Side chains at the interface of a methyltransferase minibinder

A lysine sits in a loop between two helices of the target, offering a binder both a long hydrocarbon stem and a positively charged tip. The target is a methylated-DNA-[protein]-cysteine S-methyltransferase DNA binding domain-containing protein from Eurotiales, and the sequence may be one domain of it.

Target sequence: MPRTDEAEHWFNAVYEAIQEVPLGSVTTYGHIAALLGYPKRARQVGVCLKHLPSNRTNAADQDDEHDERGEIYHHFHDDNVPWQRVVNSKGTISHRGPGSAQRQADALRHEGVEVSQDAMGDYYIDMHRYGWFPRRLPSEEGETDSEGEGEGEDGELFV

Starting minibinder, 65 residues: PPPPTKYDLEYFLPLHFADWFAEHGPPGVDDEDPQYDYEFEAALKNPEFRREFAEQFEVYLERRR

That lysine is the target's Lys40. Every structure and binding outcome here is computed, with no experimental measurement behind it. Each step makes one mutation in the binder and compares the variant with the running best, which at first is the starting design.

1. Problem: What is the expected binding outcome of Val59→Met, in helix 3, relative to the running best? Solution: Binding is likely much impaired. Val59 rests against the target's Met127 and His128, and with methionine no reliable complex is predicted. The longer side chain may not fit where compact valine does. Val59 stays.

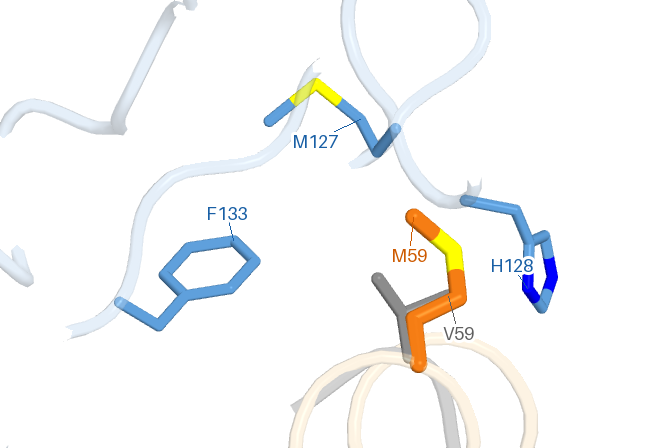
Val59→Met is overlaid on the earlier pose, with the old side chain gray, the new one orange, and target Met127, His128 and Phe133 blue. Throughout, dashed lines are the polar contacts of just the one model drawn; some don't hold up in repeat predictions, and the text doesn't count them.

2. Problem: If we make Arg65→Gln, at the binder's C-terminus, do we lose predicted affinity? Solution: No, we are predicted to gain it. Neither side chain keeps a steady hold on the target, so contacts do not explain the gain. Shedding a positive charge near a basic surface may help. Gln65 is carried forward.

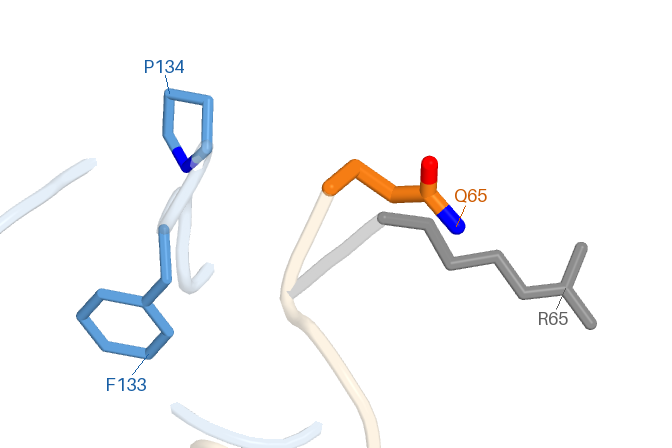
Arg65→Gln is shown with target Phe133 and Pro134.

3. Problem: After Arg63→Glu, in helix 3, how well is this binder expected to bind? Solution: Probably far less well than before. Arg63 hydrogen-bonds to the backbone of target Arg129 and Gly131 and lies against Gly131 and Phe133. Glutamate cannot donate such bonds, which may be why the variant has no convincing placement. Arg63 stays.

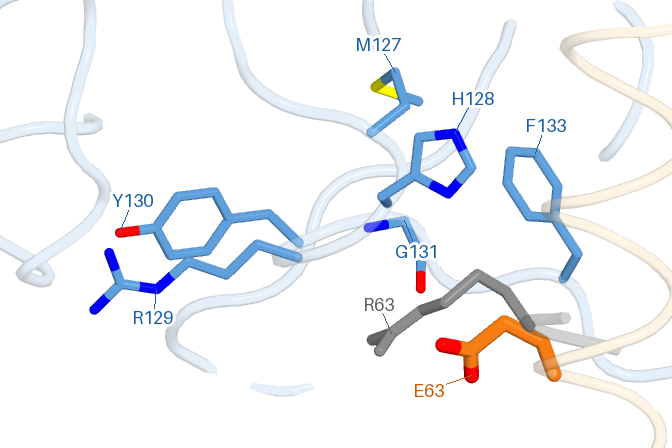
Arg63→Glu is shown with target Arg129, Gly131 and Phe133.

4. Problem: How is Asp31→Glu, in the loop after helix 1, expected to compare with the running best? Solution: Binding is likely improved. Both acids touch target Lys40 and form a salt bridge with Arg41, but glutamate also packs against Arg41. Its extra methylene may allow a closer fit. Glu31 is carried forward.

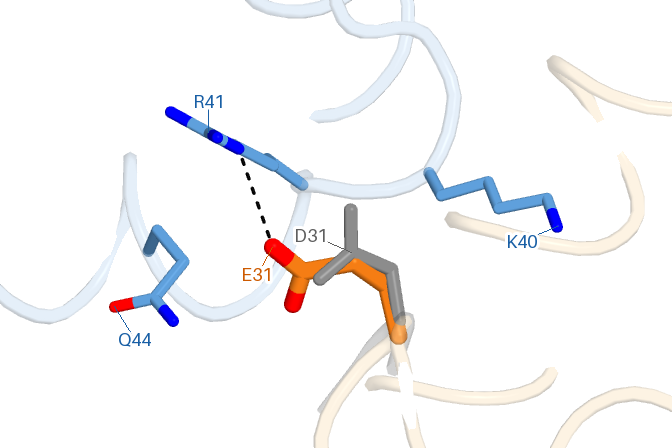
Asp31→Glu is shown with target Lys40, Arg41 and Gln44.

5. Problem: Does Tyr11→Phe, in helix 1, cost predicted affinity? Solution: Yes, predicted affinity falls. Phenylalanine keeps tyrosine's contacts with target His31 and Ala34 and adds Arg135, so lost packing is not the explanation. The hydroxyl may suit these partly polar surroundings. Tyr11 stays.

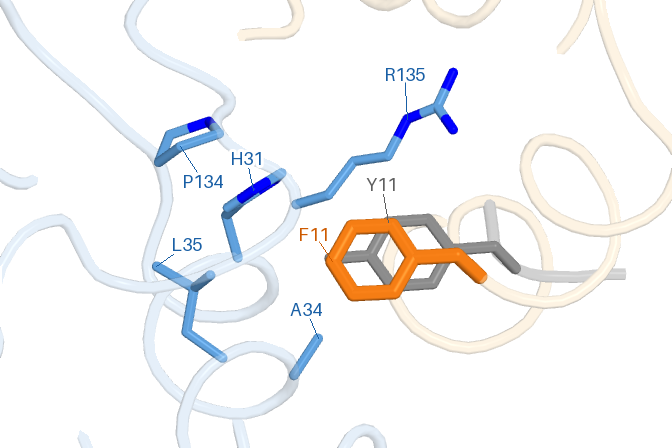
Tyr11→Phe is shown with target His31, Ala34 and Arg135.

6. Problem: After Leu15→Gln, in helix 1, what binding do we expect? Solution: Probably much weaker binding than before. Leu15 covers Gly30, His31 and Ala34 on a target helix, whereas the glutamine variant cannot be placed reliably. Burying a polar amide on that patch is probably costly. Leu15 stays.

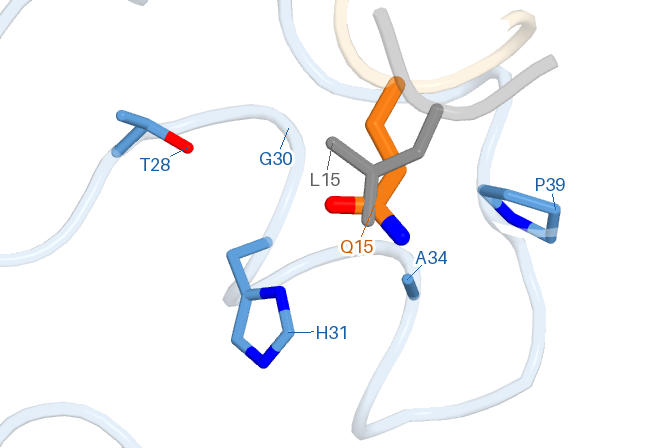
Leu15→Gln is shown with target Gly30, His31 and Ala34.

7. Problem: What is the expected outcome of Tyr7→Glu, in helix 1? Solution: Binding is likely improved over the running best. Tyrosine leans on target Arg135, while glutamate only grazes it. Packing does not explain the gain, though longer-range attraction between the acid and the basic site might. Glu7 is carried forward.

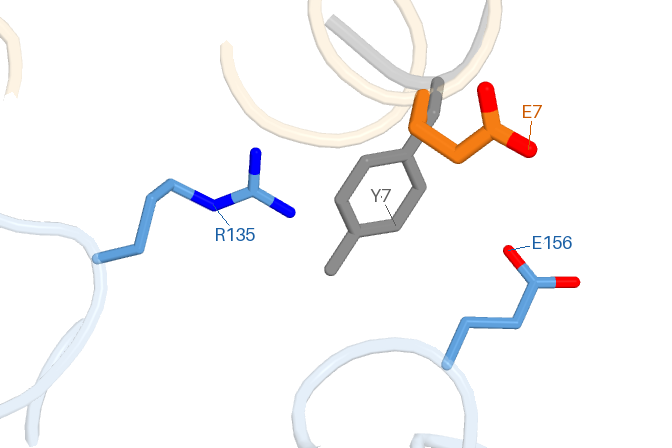
Tyr7→Glu is shown with target Arg135 and Glu156.

8. Problem: If we make Phe21→Glu, in helix 1, do we lose predicted affinity? Solution: Yes, it is predicted to fall sharply. Phe21 lies against target Arg43 and hydrogen-bonds to it through the binder's backbone. Glutamate yields no dependable complex despite its complementary charge, suggesting that the ring's broad surface matters. Phe21 stays.

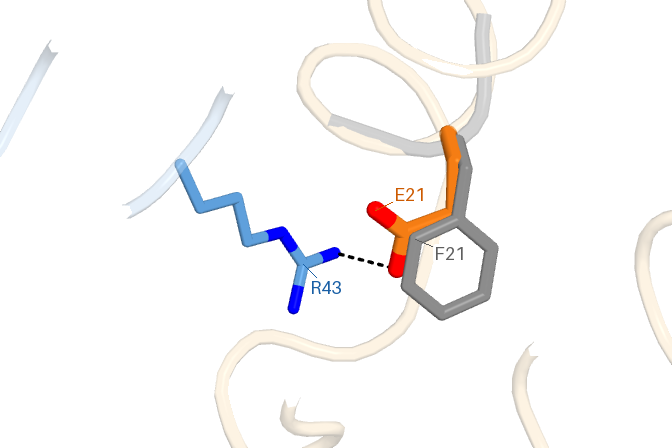
Phe21→Glu is shown with target Arg43.

9. Problem: After Gly28→Pro, in the loop following helix 1, how well is the binder expected to bind? Solution: Probably far less well. Glycine hardly reaches target Arg43, while proline presses against it. Binder Ala22 also gains contact with Arg43, and binder Glu23 hydrogen-bonds to target Ser89, but binder Ala18 leaves target Lys40. Rigid proline may distort the loop and shift the binder. Gly28 stays.

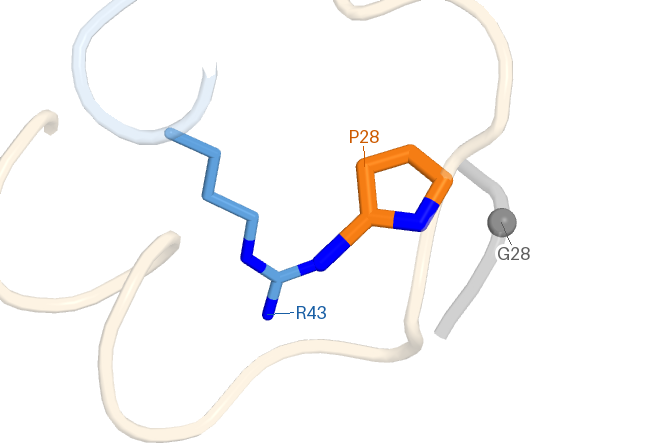
Gly28→Pro is shown with target Arg43.

10. Problem: How is Glu23→Gln, in helix 1, expected to compare with the running best? Solution: Binding is likely comparable. Glutamate only brushes target Ser89 and Thr92, while glutamine meets Asn88 and hydrogen-bonds to Ser89. The new bond may merely replace one to water. Glu23 stays.

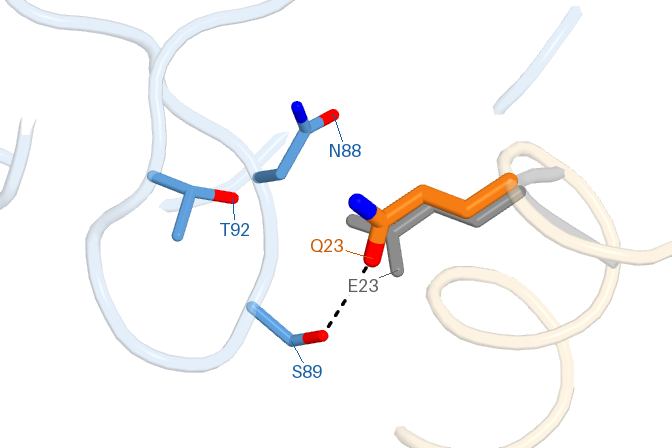
Glu23→Gln is shown with target Asn88, Ser89 and Thr92.

11. Problem: Does Leu15→Ala, in helix 1, cost predicted affinity? Solution: Yes, predicted affinity falls. Alanine only skims target Gly30, His31 and Ala34, which leucine covers, and nearby Pro39. Binder Tyr11, Pro14 and Arg63 gain contacts with target His31, Pro39 and Gly131, respectively, but these apparently cannot replace leucine's nonpolar bulk. Leu15 stays.

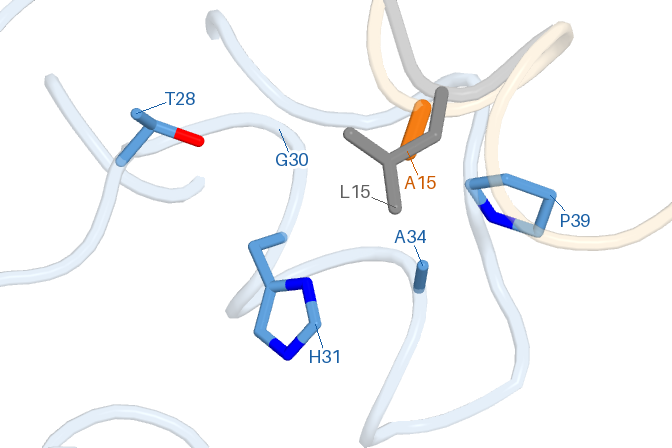
Leu15→Ala is shown with target Gly30, His31, Ala34 and Pro39.

12. Problem: After Phe12→Asn, in helix 1, what binding do we expect? Solution: Probably much weaker binding than before. Phe12 sits against target His31, and the asparagine variant has no trustworthy bound arrangement. A small amide probably cannot replace the ring's packing, which may also support the binder's fold. Phe12 stays.

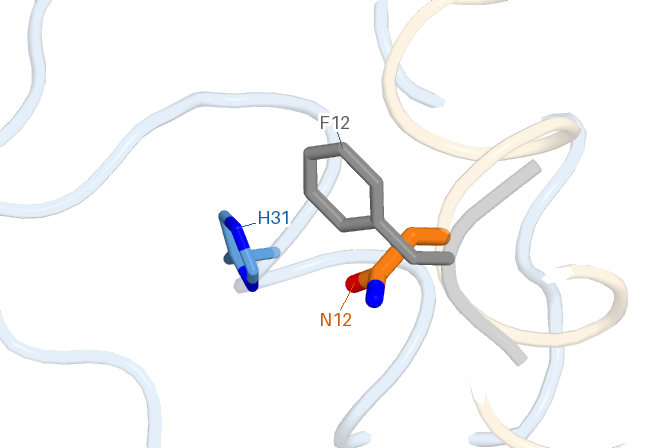
Phe12→Asn is overlaid on the earlier pose beside target His31.

13. Problem: What is the expected outcome of Arg64→Trp, in helix 3? Solution: Binding is likely much impaired. Arginine scarcely meets target Phe133, while tryptophan contacts His31, Phe133 and Arg135. However, binder Tyr11 loses its packing with target Ala34 and Arg135, and binder Gln56 with target Lys90. The bulky ring may displace more useful contacts. Arg64 stays.

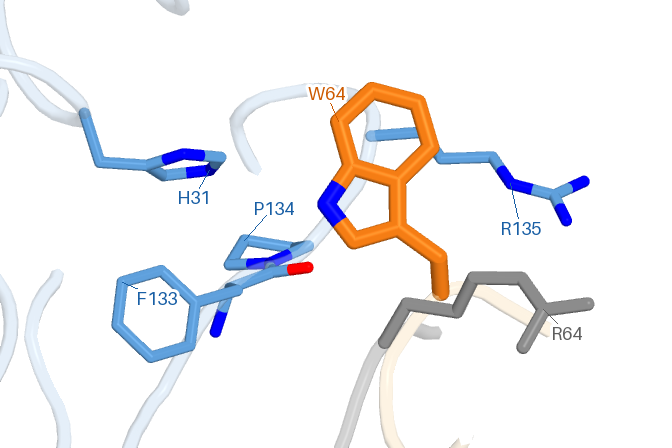
Arg64→Trp is shown with target His31, Phe133 and Arg135.

14. Problem: If we make Glu31→Pro, in the loop after helix 1, do we lose predicted affinity? Solution: No, we are predicted to gain it. Proline keeps the contact with target Lys40 but gives up the packing and salt bridge with Arg41, so contacts do not account for the gain. Proline may steady a favorable loop shape here. Pro31 is carried forward.

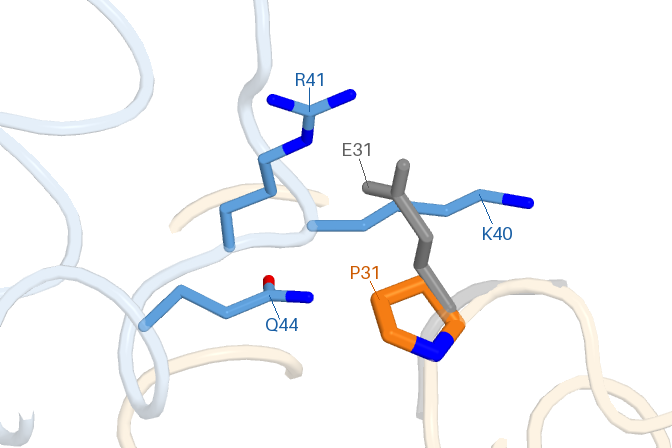
Glu31→Pro is shown with target Lys40, Arg41 and Gln44.

15. Problem: After Ala18→Glu, in helix 1, how well is the binder expected to bind? Solution: Probably far less well. Ala18 tucks against target Lys40, and no credible complex emerges with glutamate. An acid can pair with lysine, but there may be room here for little more than a methyl group. Ala18 stays.

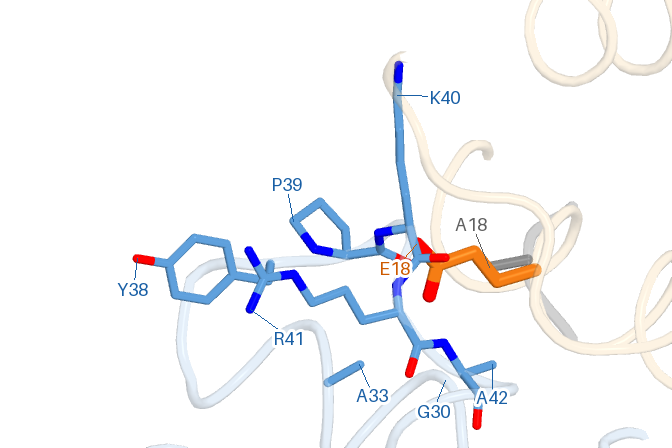
Ala18→Glu is overlaid on the earlier pose beside target Pro39, Lys40 and Ala42.

16. Problem: How is Tyr36→Asp, in helix 2, expected to compare with the running best? Solution: Binding is likely much impaired. Tyr36 lies against target Lys40, and aspartate leaves the binder's placement uncertain. The ring probably shelters the lysine's stem, a job a short acid cannot do, while binder Asp37 already pairs with the charge. Tyr36 stays.

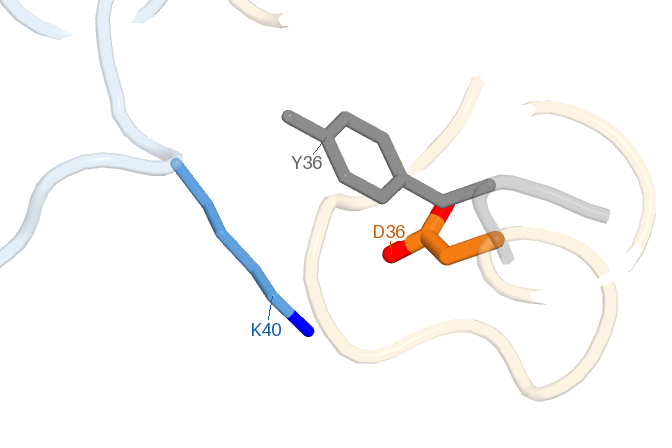
Tyr36→Asp is overlaid on the earlier pose beside target Lys40.

17. Problem: Does Ala22→Met, in helix 1, cost predicted affinity? Solution: No, predicted affinity is about the same. Alanine lightly touches target Ala42 and Arg43, while methionine packs against both and Tyr29. The cost of ordering a flexible side chain may offset the added contact. Ala22 stays.

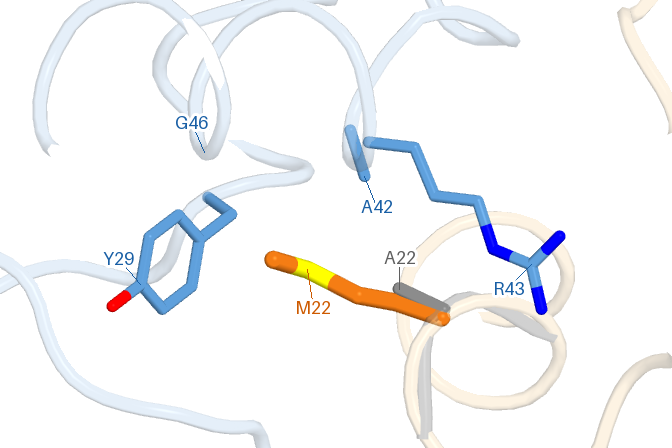
Ala22→Met is shown with target Tyr29, Ala42 and Arg43.

18. Problem: After Ala18→Lys, in helix 1, what binding do we expect? Solution: Probably much weaker binding than before. With lysine replacing the methyl group against target Lys40, no reliable complex is predicted. Charge repulsion may contribute, but glutamate fares badly too, so crowding is the likelier shared cause. Ala18 stays.

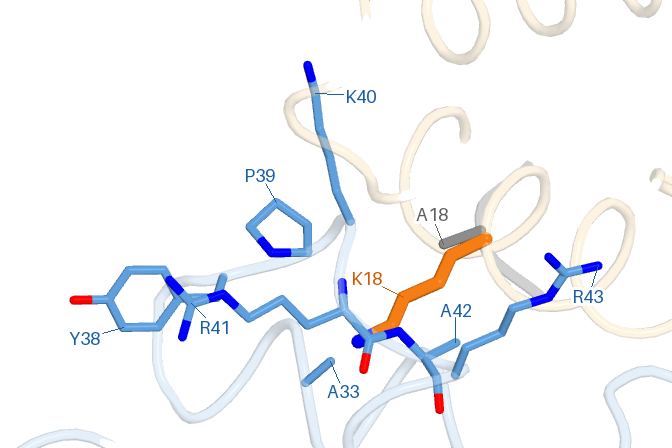
Ala18→Lys is overlaid on the earlier pose beside target Pro39, Lys40 and Arg41.

19. Problem: What is the expected outcome of Leu15→Val, in helix 1? Solution: Binding is likely comparable to the running best. Valine keeps leucine's packing with target Gly30 and His31 but not Ala34, and binder Tyr11 gains a hydrogen bond to target His31. Unlike alanine or glutamine, valine seems to supply enough nonpolar bulk. Leu15 stays.

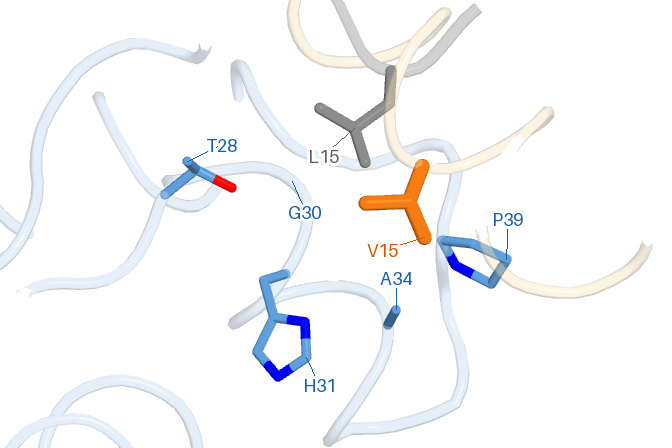
Leu15→Val is shown with target Gly30, His31 and Ala34.

The overall best is the design from step 14, which differs from the start by Tyr7→Glu, Asp31→Pro and Arg65→Gln. It ranks far above the start in predicted binding, and its interface is modelled with confidence.

Final sequence: PPPPTKEDLEYFLPLHFADWFAEHGPPGVDPEDPQYDYEFEAALKNPEFRREFAEQFEVYLERRQ

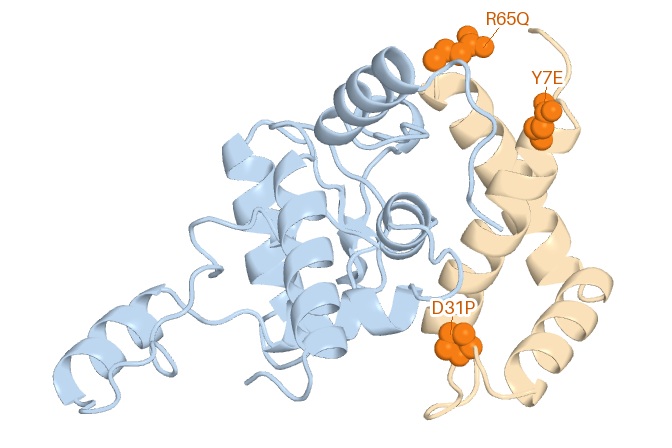
The whole final complex is shown with the target pale blue, the binder pale orange, and the side chains that differ from the start as orange spheres.

The predictions favor a binder that surrounds target Lys40 with a very small side chain at position 18, an aromatic ring at 36 and an acid at 37. Against the target helix bearing Gly30, His31 and Ala34, they favor tyrosine at binder position 11, phenylalanine at 12, and leucine or valine at 15. Target Arg43 is best met by a ring at 21, with glycine at 28 and proline at 31 in the binder's adjoining loop. In helix 3, they favor compact Val59 against target Met127 and His128, and Arg63 as a hydrogen-bond donor to the target's backbone.

The modelled interface also has binder Asp19 bonding to target Thr28 and Gly30, binder Glu52 pairing with target Lys90, and binder Asp8 with target Arg135. Like Asp37, these acids are untested by mutation.

At the edges, the predictions favor glutamate at binder position 7 and glutamine at 65, plausibly because the site is basic. They argue against trading the rings at 21 and 36 for acids, putting long charged side chains at 18, making 15 tiny or polar, and placing proline at 28 or tryptophan at 64. Extra contacts at 22 and 23 bring no predicted benefit, so preserving the existing fit appears to count for more than touching more of the target.